# Reading mutations in a nanobody against a STAS domain protein

The target is a STAS domain-containing protein from Planctomycetaceae: MARHLKIFQVEKEPPCIFVTPLGQGASFRYADLQMESNSVRTLVADQTVPLLIIDLKNMNYFGSEFIGALITLGREKKLRGGKVAICSANPNMYDVLKGMSLFKLWPYFESRDEAIAGLSGESA

The starting binder is a 113-residue nanobody (VHH): QVQLQESGGGLVQAGGSLRLSCAASGNRRDLLIMGWYRQAPGKEREFVAAITRSSMTYYADSVKGRFTISRDNAKNTVYLQMNSLKPEDTAVYYCASNLGKYWGQGTQVTVSS

Backbone model:
């Protein structure tokens, strides 16, 4: 099930849930980020979708509050015994997230397909 | 090209058991997450169970404890053992791979009261 939000796109495809930030740059308000993050966190808490994939394919820029929102989503899934992967960051975004040690928390993959494979237990 | 062929459906009394099989062929990367979905007449297709290549399993709440999914990677075959069947389990059961990227033809399961 896909949710049409302003900041995040959410697609439930059990056992996976995909969260794709829509990446409109600085066009969103902070209050909208907080409200959508809470809504997305509720969707991520659904235990019928224990595999969370955060797909960064549309992210060209975002601030520390946006990264904090992503961390919150991942922790919500881990709290419920699920698994988290991040994928598809452009090189600039990859460097930012690596510098913040995000990939020590959750594995990174080059594409959605590779994230699915990684969370399915396929060895590299 | 992925091909999925279900078998094992049929008519069974409530409380009974059935075992569904799904023979799969295709590229390994197209058969990573295998699953069963079902659709009753007039209802949306719903998730039943899924299994990864490493045998991690996931179940819908409505079947948890009654159904068991398993796979034999050497045979590219996925199984759904359905115990304690109820009339509300009546549906066409579909094998699917990679979250519904590929689908089988379906097999009818009918549970009589």
């Amino acid at each position: 099930m896909a949710r049409h939000l302003k900041i995040f796109q959410v697609e439930k495809e059990p056992p996976c849930i995909f969260v794709t930030p829509l990446g409109q740059g600085a066009s969103f308000r902070y209050a909208d980020l907080q409200m959508e993050s809470n809504s997305v966190r509720t969707l991520v808490a659904d235990q019928t979708v224990p595999l969370l994939i955060i797909d960064l394919k549309n992210m060209n820029y975002f601030g520390s509050e946006f990264i904090g929102a992503l961390i919150t989503l991942g922790r919500e899934k881990k709290l419920r015994g699920g698994k988290v992967a991040i994928c598809s960051a452009n090189p600039n975004m990859y460097d930012v997230l690596k510098g913040m040690s995000l990939f020590k928390l959750w594995p990174y993959f080059e594409s959605r397909d590779e994230a699915i494979a990684g969370l399915s237990g396929e060895s590299a | 090209q992925v091909q999925l062929q279900e078998s094992g459906g049929g008519l069974v009394q409530a409380g009974g058991s059935l075992r569904l099989s799904c023979a799969a062929s295709g590229n390994r990367r197209d058969l990573l997450i295998m699953g069963w979905y079902r659709q009753a007449p007039g209802k949306e297709r719903e998730f039943v169970a899924a299994i990864t290549r490493s045998s991690m399993t996931y179940y819908a709440d409505s079947v948890k404890g009654r159904f068991t999914i398993s796979r034999d990677n050497a045979k590219n075959t996925v199984y759904l053992q359905m115990n304690s069947l109820k009339p509300e389990d009546t549906a066409v059961y579909y094998c699917a791979s990679n979250l519904g990227k590929y689908w089988g033809q379906g097999t009818q399961v009918t549970v009589s009261s």

The site joins the target's P14–P15 loop and nearby strand residues (E13, C16, F18, L51) to a C-terminal helix bearing I116, A117 and S120, with E122 in the tail beyond. All three of the binder's CDR loops and part of its framework face this surface. Numbering is sequential along each chain and follows no antibody scheme.

Nothing here is measured in a lab: the structures are computed, and each effect is judged from the modelled interface. Each mutant is made from, and compared with, the best design so far, called the reference.

## 1. M56I/Y58P

The predicted effect of M56I/Y58P on binding is strongly positive. In CDR2, M56 only grazes target K83, whereas I56 rests against both K83 and P50. P58 keeps the tyrosine's contacts with target P15 and P50, trading L51 for T48. In the framework, F47 gains target T48 and K64 hydrogen-bonds to target Q47, while binder S54 gives up a hydrogen bond to the target's S120 backbone.

Compact nonpolar side chains seem to suit this proline-rich surface, though neither mutation can be credited alone. This mutant becomes the reference.

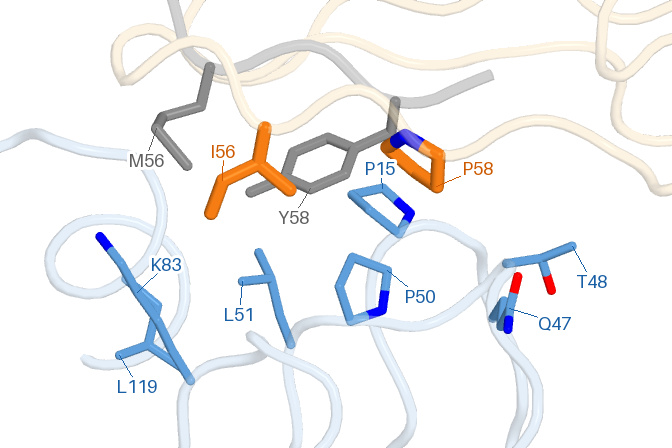
M56I/Y58P near target P15, T48, P50 and K83, with old side chains gray, new ones orange and target residues blue. Throughout, dashed lines are the polar contacts of just the one model drawn; the text goes by what most predictions agree on, which may be fewer bonds.

## 2. T52V/S54D

After T52V/S54D, the binder is expected to lose affinity relative to the reference. In CDR2, V52 adds target P15 and L51 to the threonine's contact with S120. However, D54 has no steady partner, and binder positions 53 and 54 both lose their backbone hydrogen bonds to target S120. That loss may outweigh the added nonpolar contact, so the reference stands.

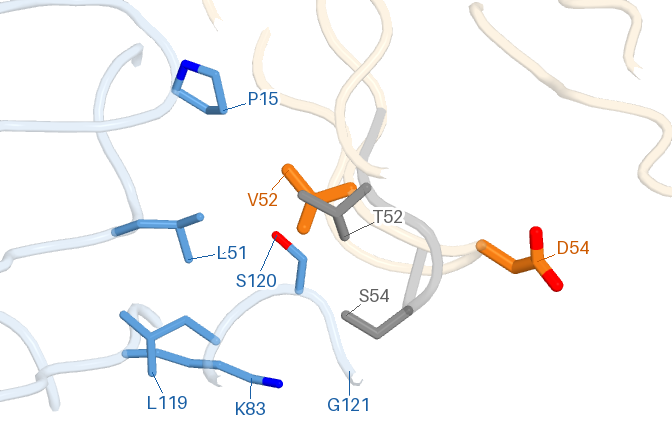
T52V/S54D near target P15, L51 and S120.

## 3. S54H/L99S

Following S54H/L99S, the binder is predicted to bind far less tightly. In the reference, S54 bonds to the target's S120 backbone, and L99 in CDR3 lies against target E13, C16 and F18. The mutant cannot be placed reliably on the target. Serine probably covers that largely nonpolar patch poorly, but the histidine could also be responsible. Neither is kept.

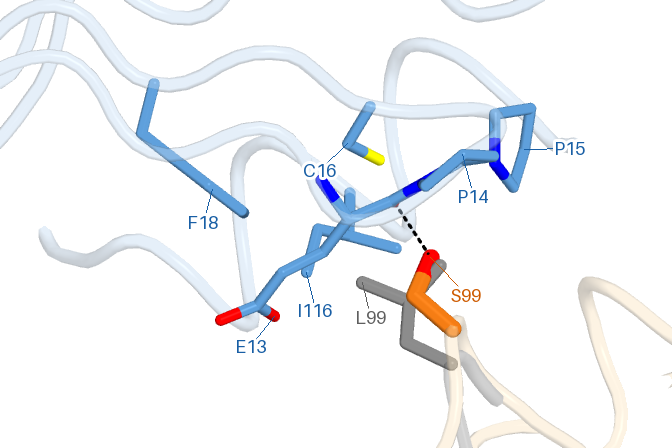
L99S near target E13, C16 and F18.

## 4. R28Q/Y59E

With R28Q/Y59E in place, the modelled binder engages the target worse than the reference does. R28 in CDR1 now only brushes target E122, and Q28 has no steady contact. In CDR2, position 59 skims target T48 as either residue. These faint contacts explain little, although both mutations make the binder more negative, which may suit an acidic site poorly. Both are dropped.

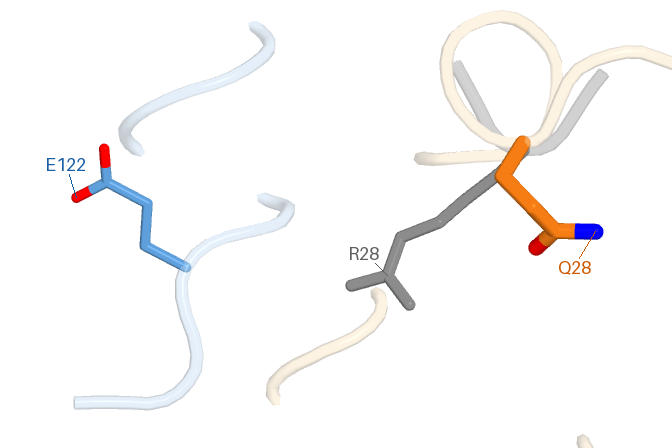
R28Q near target E122.

## 5. R53P

The computed effect of R53P on binding is negative. P53 still touches target S120 but loses the arginine's backbone hydrogen bond to it, and a bond gained by binder S54 apparently does not compensate. Proline lacks an amide hydrogen and restricts the backbone, and either trait could hurt this part of CDR2. R53 stays.

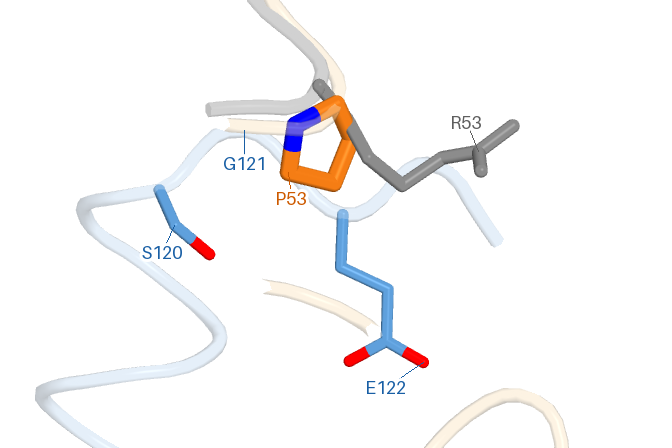
R53P near target S120, G121 and E122.

## 6. I33G

After I33G, the binder shows a large predicted loss in affinity. I33 in CDR1 sits against the ring of target P15, and with glycine there, no dependable bound structure emerges. Removing the side chain probably leaves a nonpolar gap and loosens the loop. I33 stays.

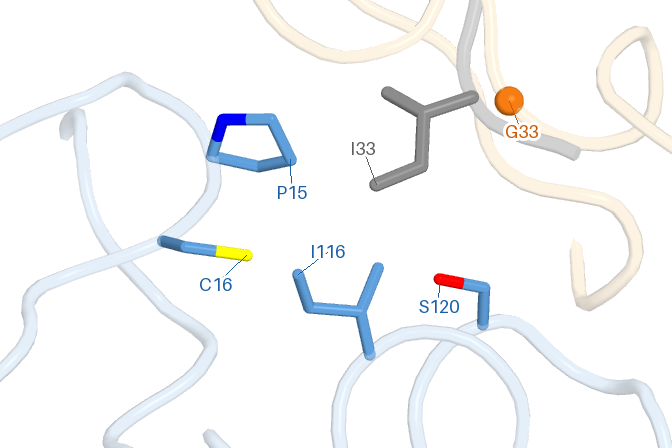
I33G, laid onto the reference pose, near target P15, C16, I116 and S120.

## 7. L32H

Following L32H, the binder is expected to hold the target less tightly. L32 in CDR1 contacts target A117 and E122, while H32 retains only A117. A flat, polar ring may fit the end of the target helix less well than leucine does. The reference is unchanged.

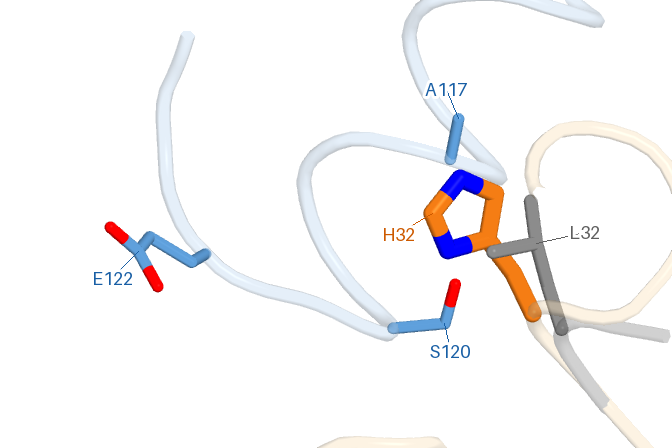
L32H near target A117, S120 and E122.

## 8. A50L

With A50L in place, predicted engagement is much worse than in the reference. A50, at the base of CDR2, touches target P15. Leucine meets P14 instead, and binder L99 loses target F18. The extra bulk seems to push the partners out of register, so alanine is retained.

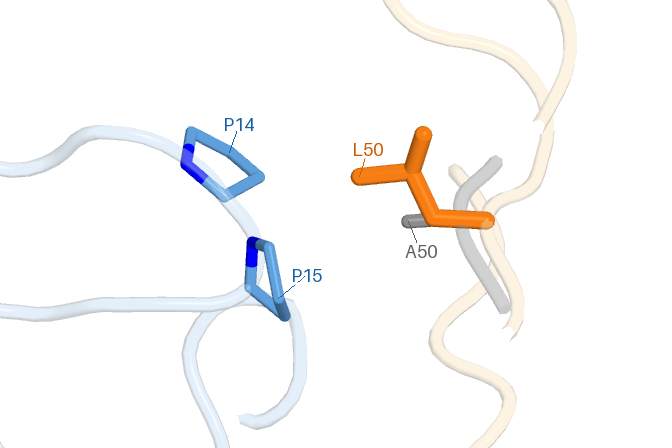
A50L near target P14 and P15.

## 9. I56K

The predicted effect of I56K on binding is strongly negative. I56 nestles against target P50 and K83, but the lysine mutant's position on the target is uncertain. It plausibly sacrifices nonpolar contact while putting a positive charge beside the target's own lysine. I56 remains.

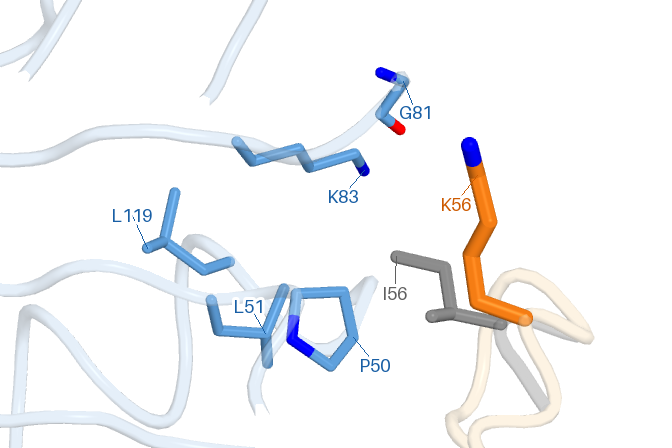
I56K, laid onto the reference pose, near target P50, L51 and K83.

## 10. R29D/G100K

After R29D/G100K, the binder is expected to gain affinity over the reference. In CDR3, G100 has no steady partner, whereas K100 forms a salt bridge with target E13. In CDR1, D29 gives up the arginine's faint contact with target E122, and binder A50 also eases away from target P15. The new charge pair is the likeliest explanation, though this mutant does not isolate it. Both mutations enter the reference.

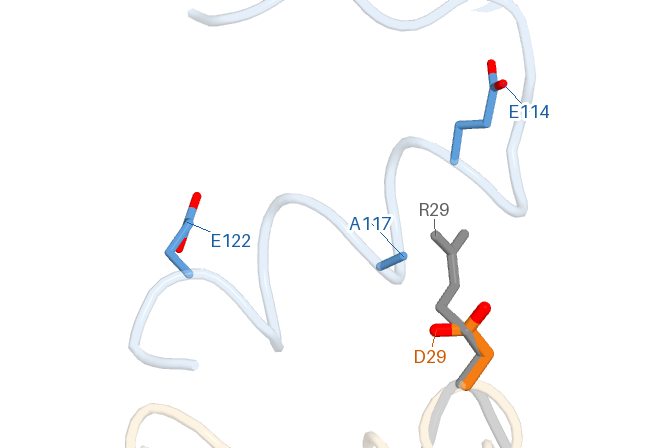
R29D near target E114, A117 and E122.

## 11. S55G

Following S55G, the binder is predicted to bind about as tightly as the reference. Neither residue makes steady contact with the target, so this CDR2 side chain seems to contribute little. With nothing gained, S55 stays.

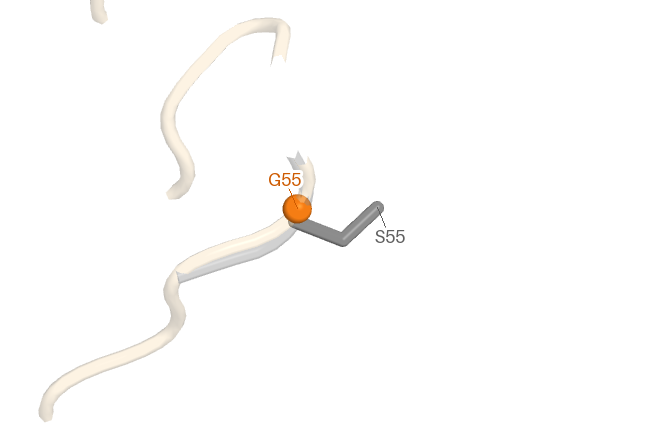
S55G, with no target residue close enough to be drawn.

## 12. S54Y

With S54Y in place, the modelled binder engages the target far worse. Tyrosine leans on target G121 and E122, but the serine's backbone hydrogen bond to target S120 is gone. The large ring probably keeps the two main chains from pairing, and it is not adopted.

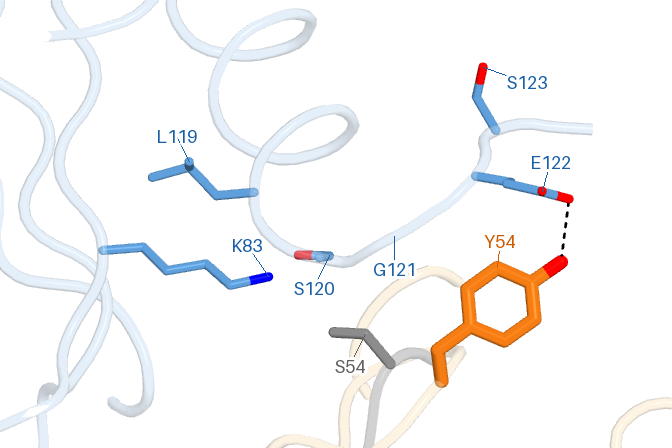
S54Y near target S120, G121 and E122.

## 13. A50Y

The computed effect of A50Y on binding is strongly negative. A50 is only just in contact with target P15, yet tyrosine leaves the complex without a trustworthy arrangement. Together with A50L, this suggests that a light contact need not mean spare room. Alanine is kept.

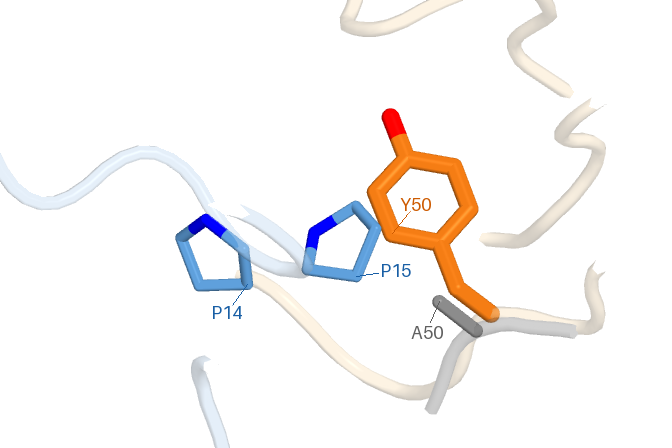
A50Y near target P14 and P15.

## 14. S54N

After S54N, the binder shows a predicted gain in affinity. N54 preserves the backbone hydrogen bond to target S120, adds one to the backbone of target L119, and settles against S120 and G121. Binder L99 loses touch with target E13.

Backbone carbonyls at the end of a helix often lack partners, and a small neutral amide is well suited to supply one. That may be why asparagine fares better than the charged or bulky residues tried here. This mutant becomes the reference.

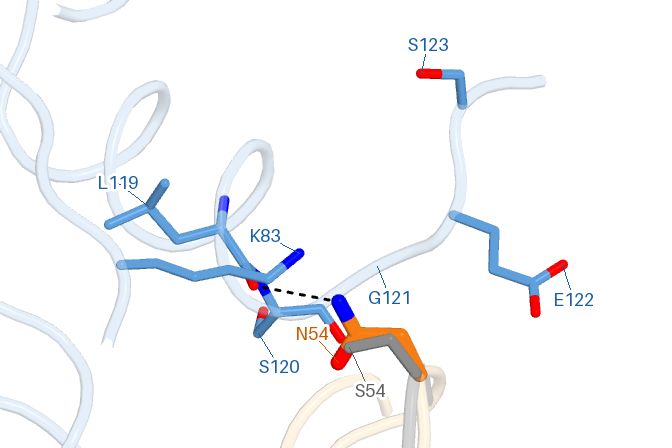
S54N near target L119, S120 and G121.

## 15. L32D/L99V

Following L32D/L99V, the binder is expected to bind much less tightly. In the reference, L32 covers target A117, and L99 reaches target C16, F18 and I116. The mutant yields no convincing complex. Aspartate brings negative charge toward an acidic helix, and valine may be too short for its patch, but their effects cannot be separated. Both leucines remain.

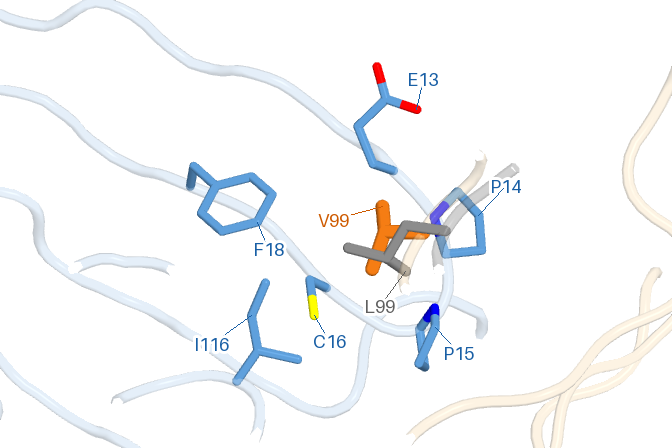
L99V near target C16, F18 and I116.

## 16. N54T

With N54T in place, predicted engagement falls far below that of the reference. T54 keeps only the contact with target G121, losing the hydrogen bonds to L119 and S120, although binder L99 regains target E13. Being small and polar is apparently not enough: threonine's branch next to the backbone may disfavor a loop shape that serine and asparagine allow. N54 stays.

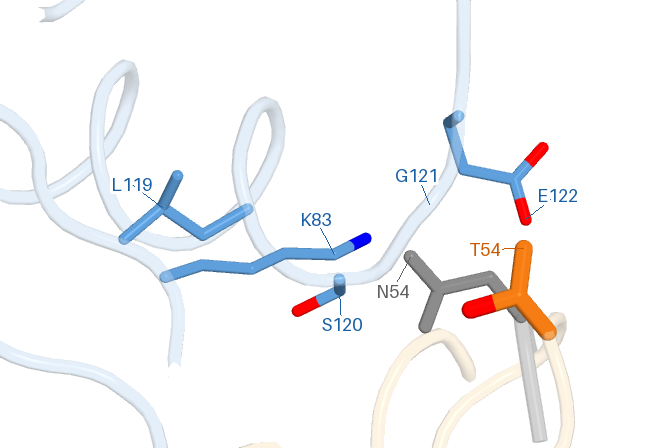
N54T near target L119, S120 and G121.

## 17. I56P

The modelled effect of I56P on binding is strongly negative. P56 retains target P50 but loses K83, and binder A50 regains target P15. Nearby, binder N54 loses its hydrogen bonds to target L119 and S120, suggesting that proline reshapes CDR2 and disturbs its neighbors. Isoleucine is retained.

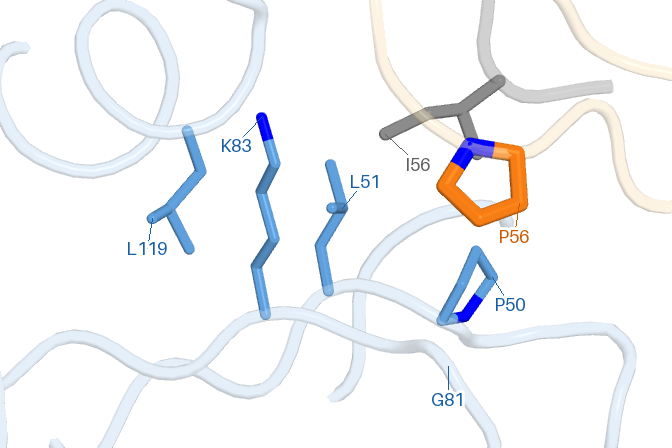
I56P near target P50, K83 and L119.

## 18. P58L/K100H

After P58L/K100H, the binder shows a large predicted loss in affinity. In the reference, P58 fits against target P15, T48 and P50, and K100 pairs with target E13. The mutant has no well-defined placement. Leucine lacks proline's rigidity, and histidine is shorter than lysine and mostly uncharged, so either could contribute. The reference stands.

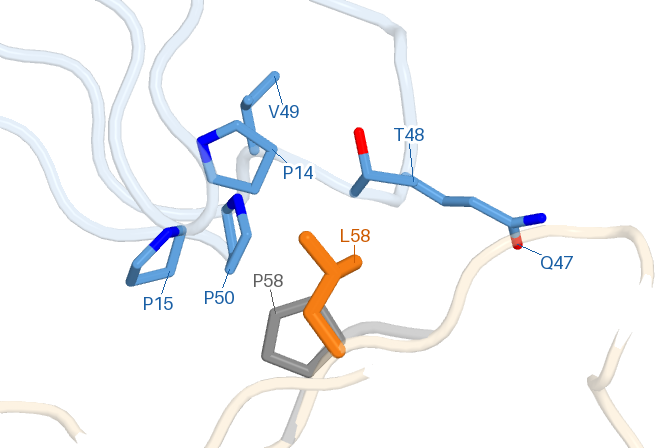
P58L, laid onto the reference pose, near target P15, T48 and P50.

## 19. D29R

Following D29R, the binder is predicted to bind more tightly than the reference. D29 has no steady partner, whereas the restored arginine forms salt bridges with target E114 and E122 and lies along A117. Binder L32 also regains target E122. A long, positive side chain appears to suit this acidic stretch, which suggests that mutant 10 owed its gain to G100K. This mutant becomes the reference.

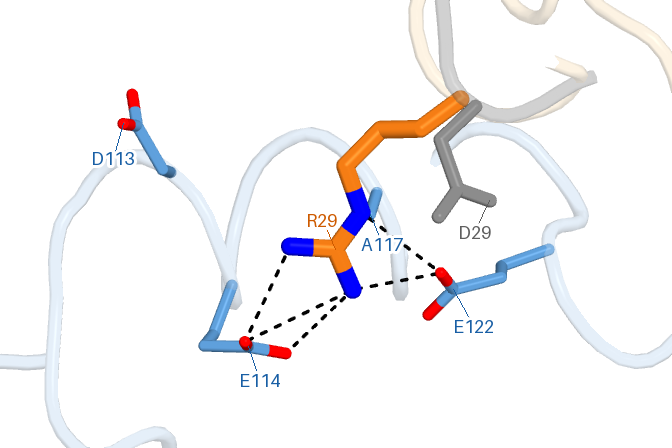
D29R near target E114, A117 and E122.

## What the predictions favor

Mutant 19 is the best design overall. It carries S54N/M56I/Y58P/G100K relative to the start, has a confidently modelled interface, and is predicted to bind far better than the starting nanobody.

Its sequence is: QVQLQESGGGLVQAGGSLRLSCAASGNRRDLLIMGWYRQAPGKEREFVAAITRNSITPYADSVKGRFTISRDNAKNTVYLQMNSLKPEDTAVYYCASNLKKYWGQGTQVTVSS

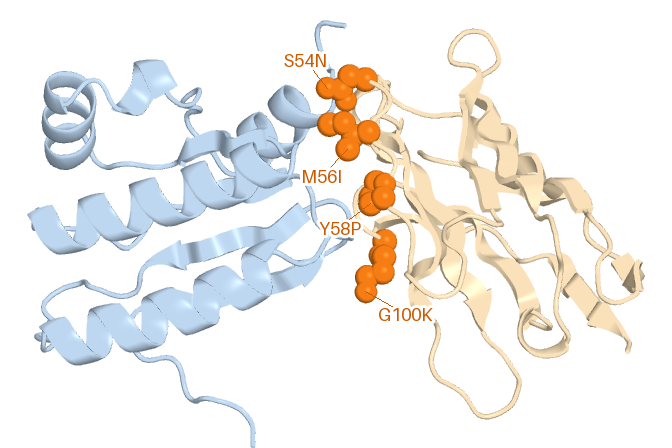
The final complex, with the target pale blue, the binder pale orange and side chains that differ from the start as orange spheres.

The predictions favor a nonpolar core. Binder I33, F47 and P58 surround the target's P14–P15 loop, I56 meets target P50 and K83, L99 covers target C16, F18 and I116, and L32 rests on target A117. The evidence for P58 and L99 comes from paired mutations, and F47 is never varied.

At the end of the target helix, they favor backbone hydrogen bonds from binder positions 53 and 54, with asparagine the best residue tried at 54. At the edges, they favor long, positive side chains: binder R29 for target E114 and E122, and K100 for target E13.

They disfavor bulk at binder position 50, glycine at 33, histidine at 32, proline at 53 or 56, lysine at 56, and large or branched residues at 54. Negative charge facing the target's glutamates also looks best avoided.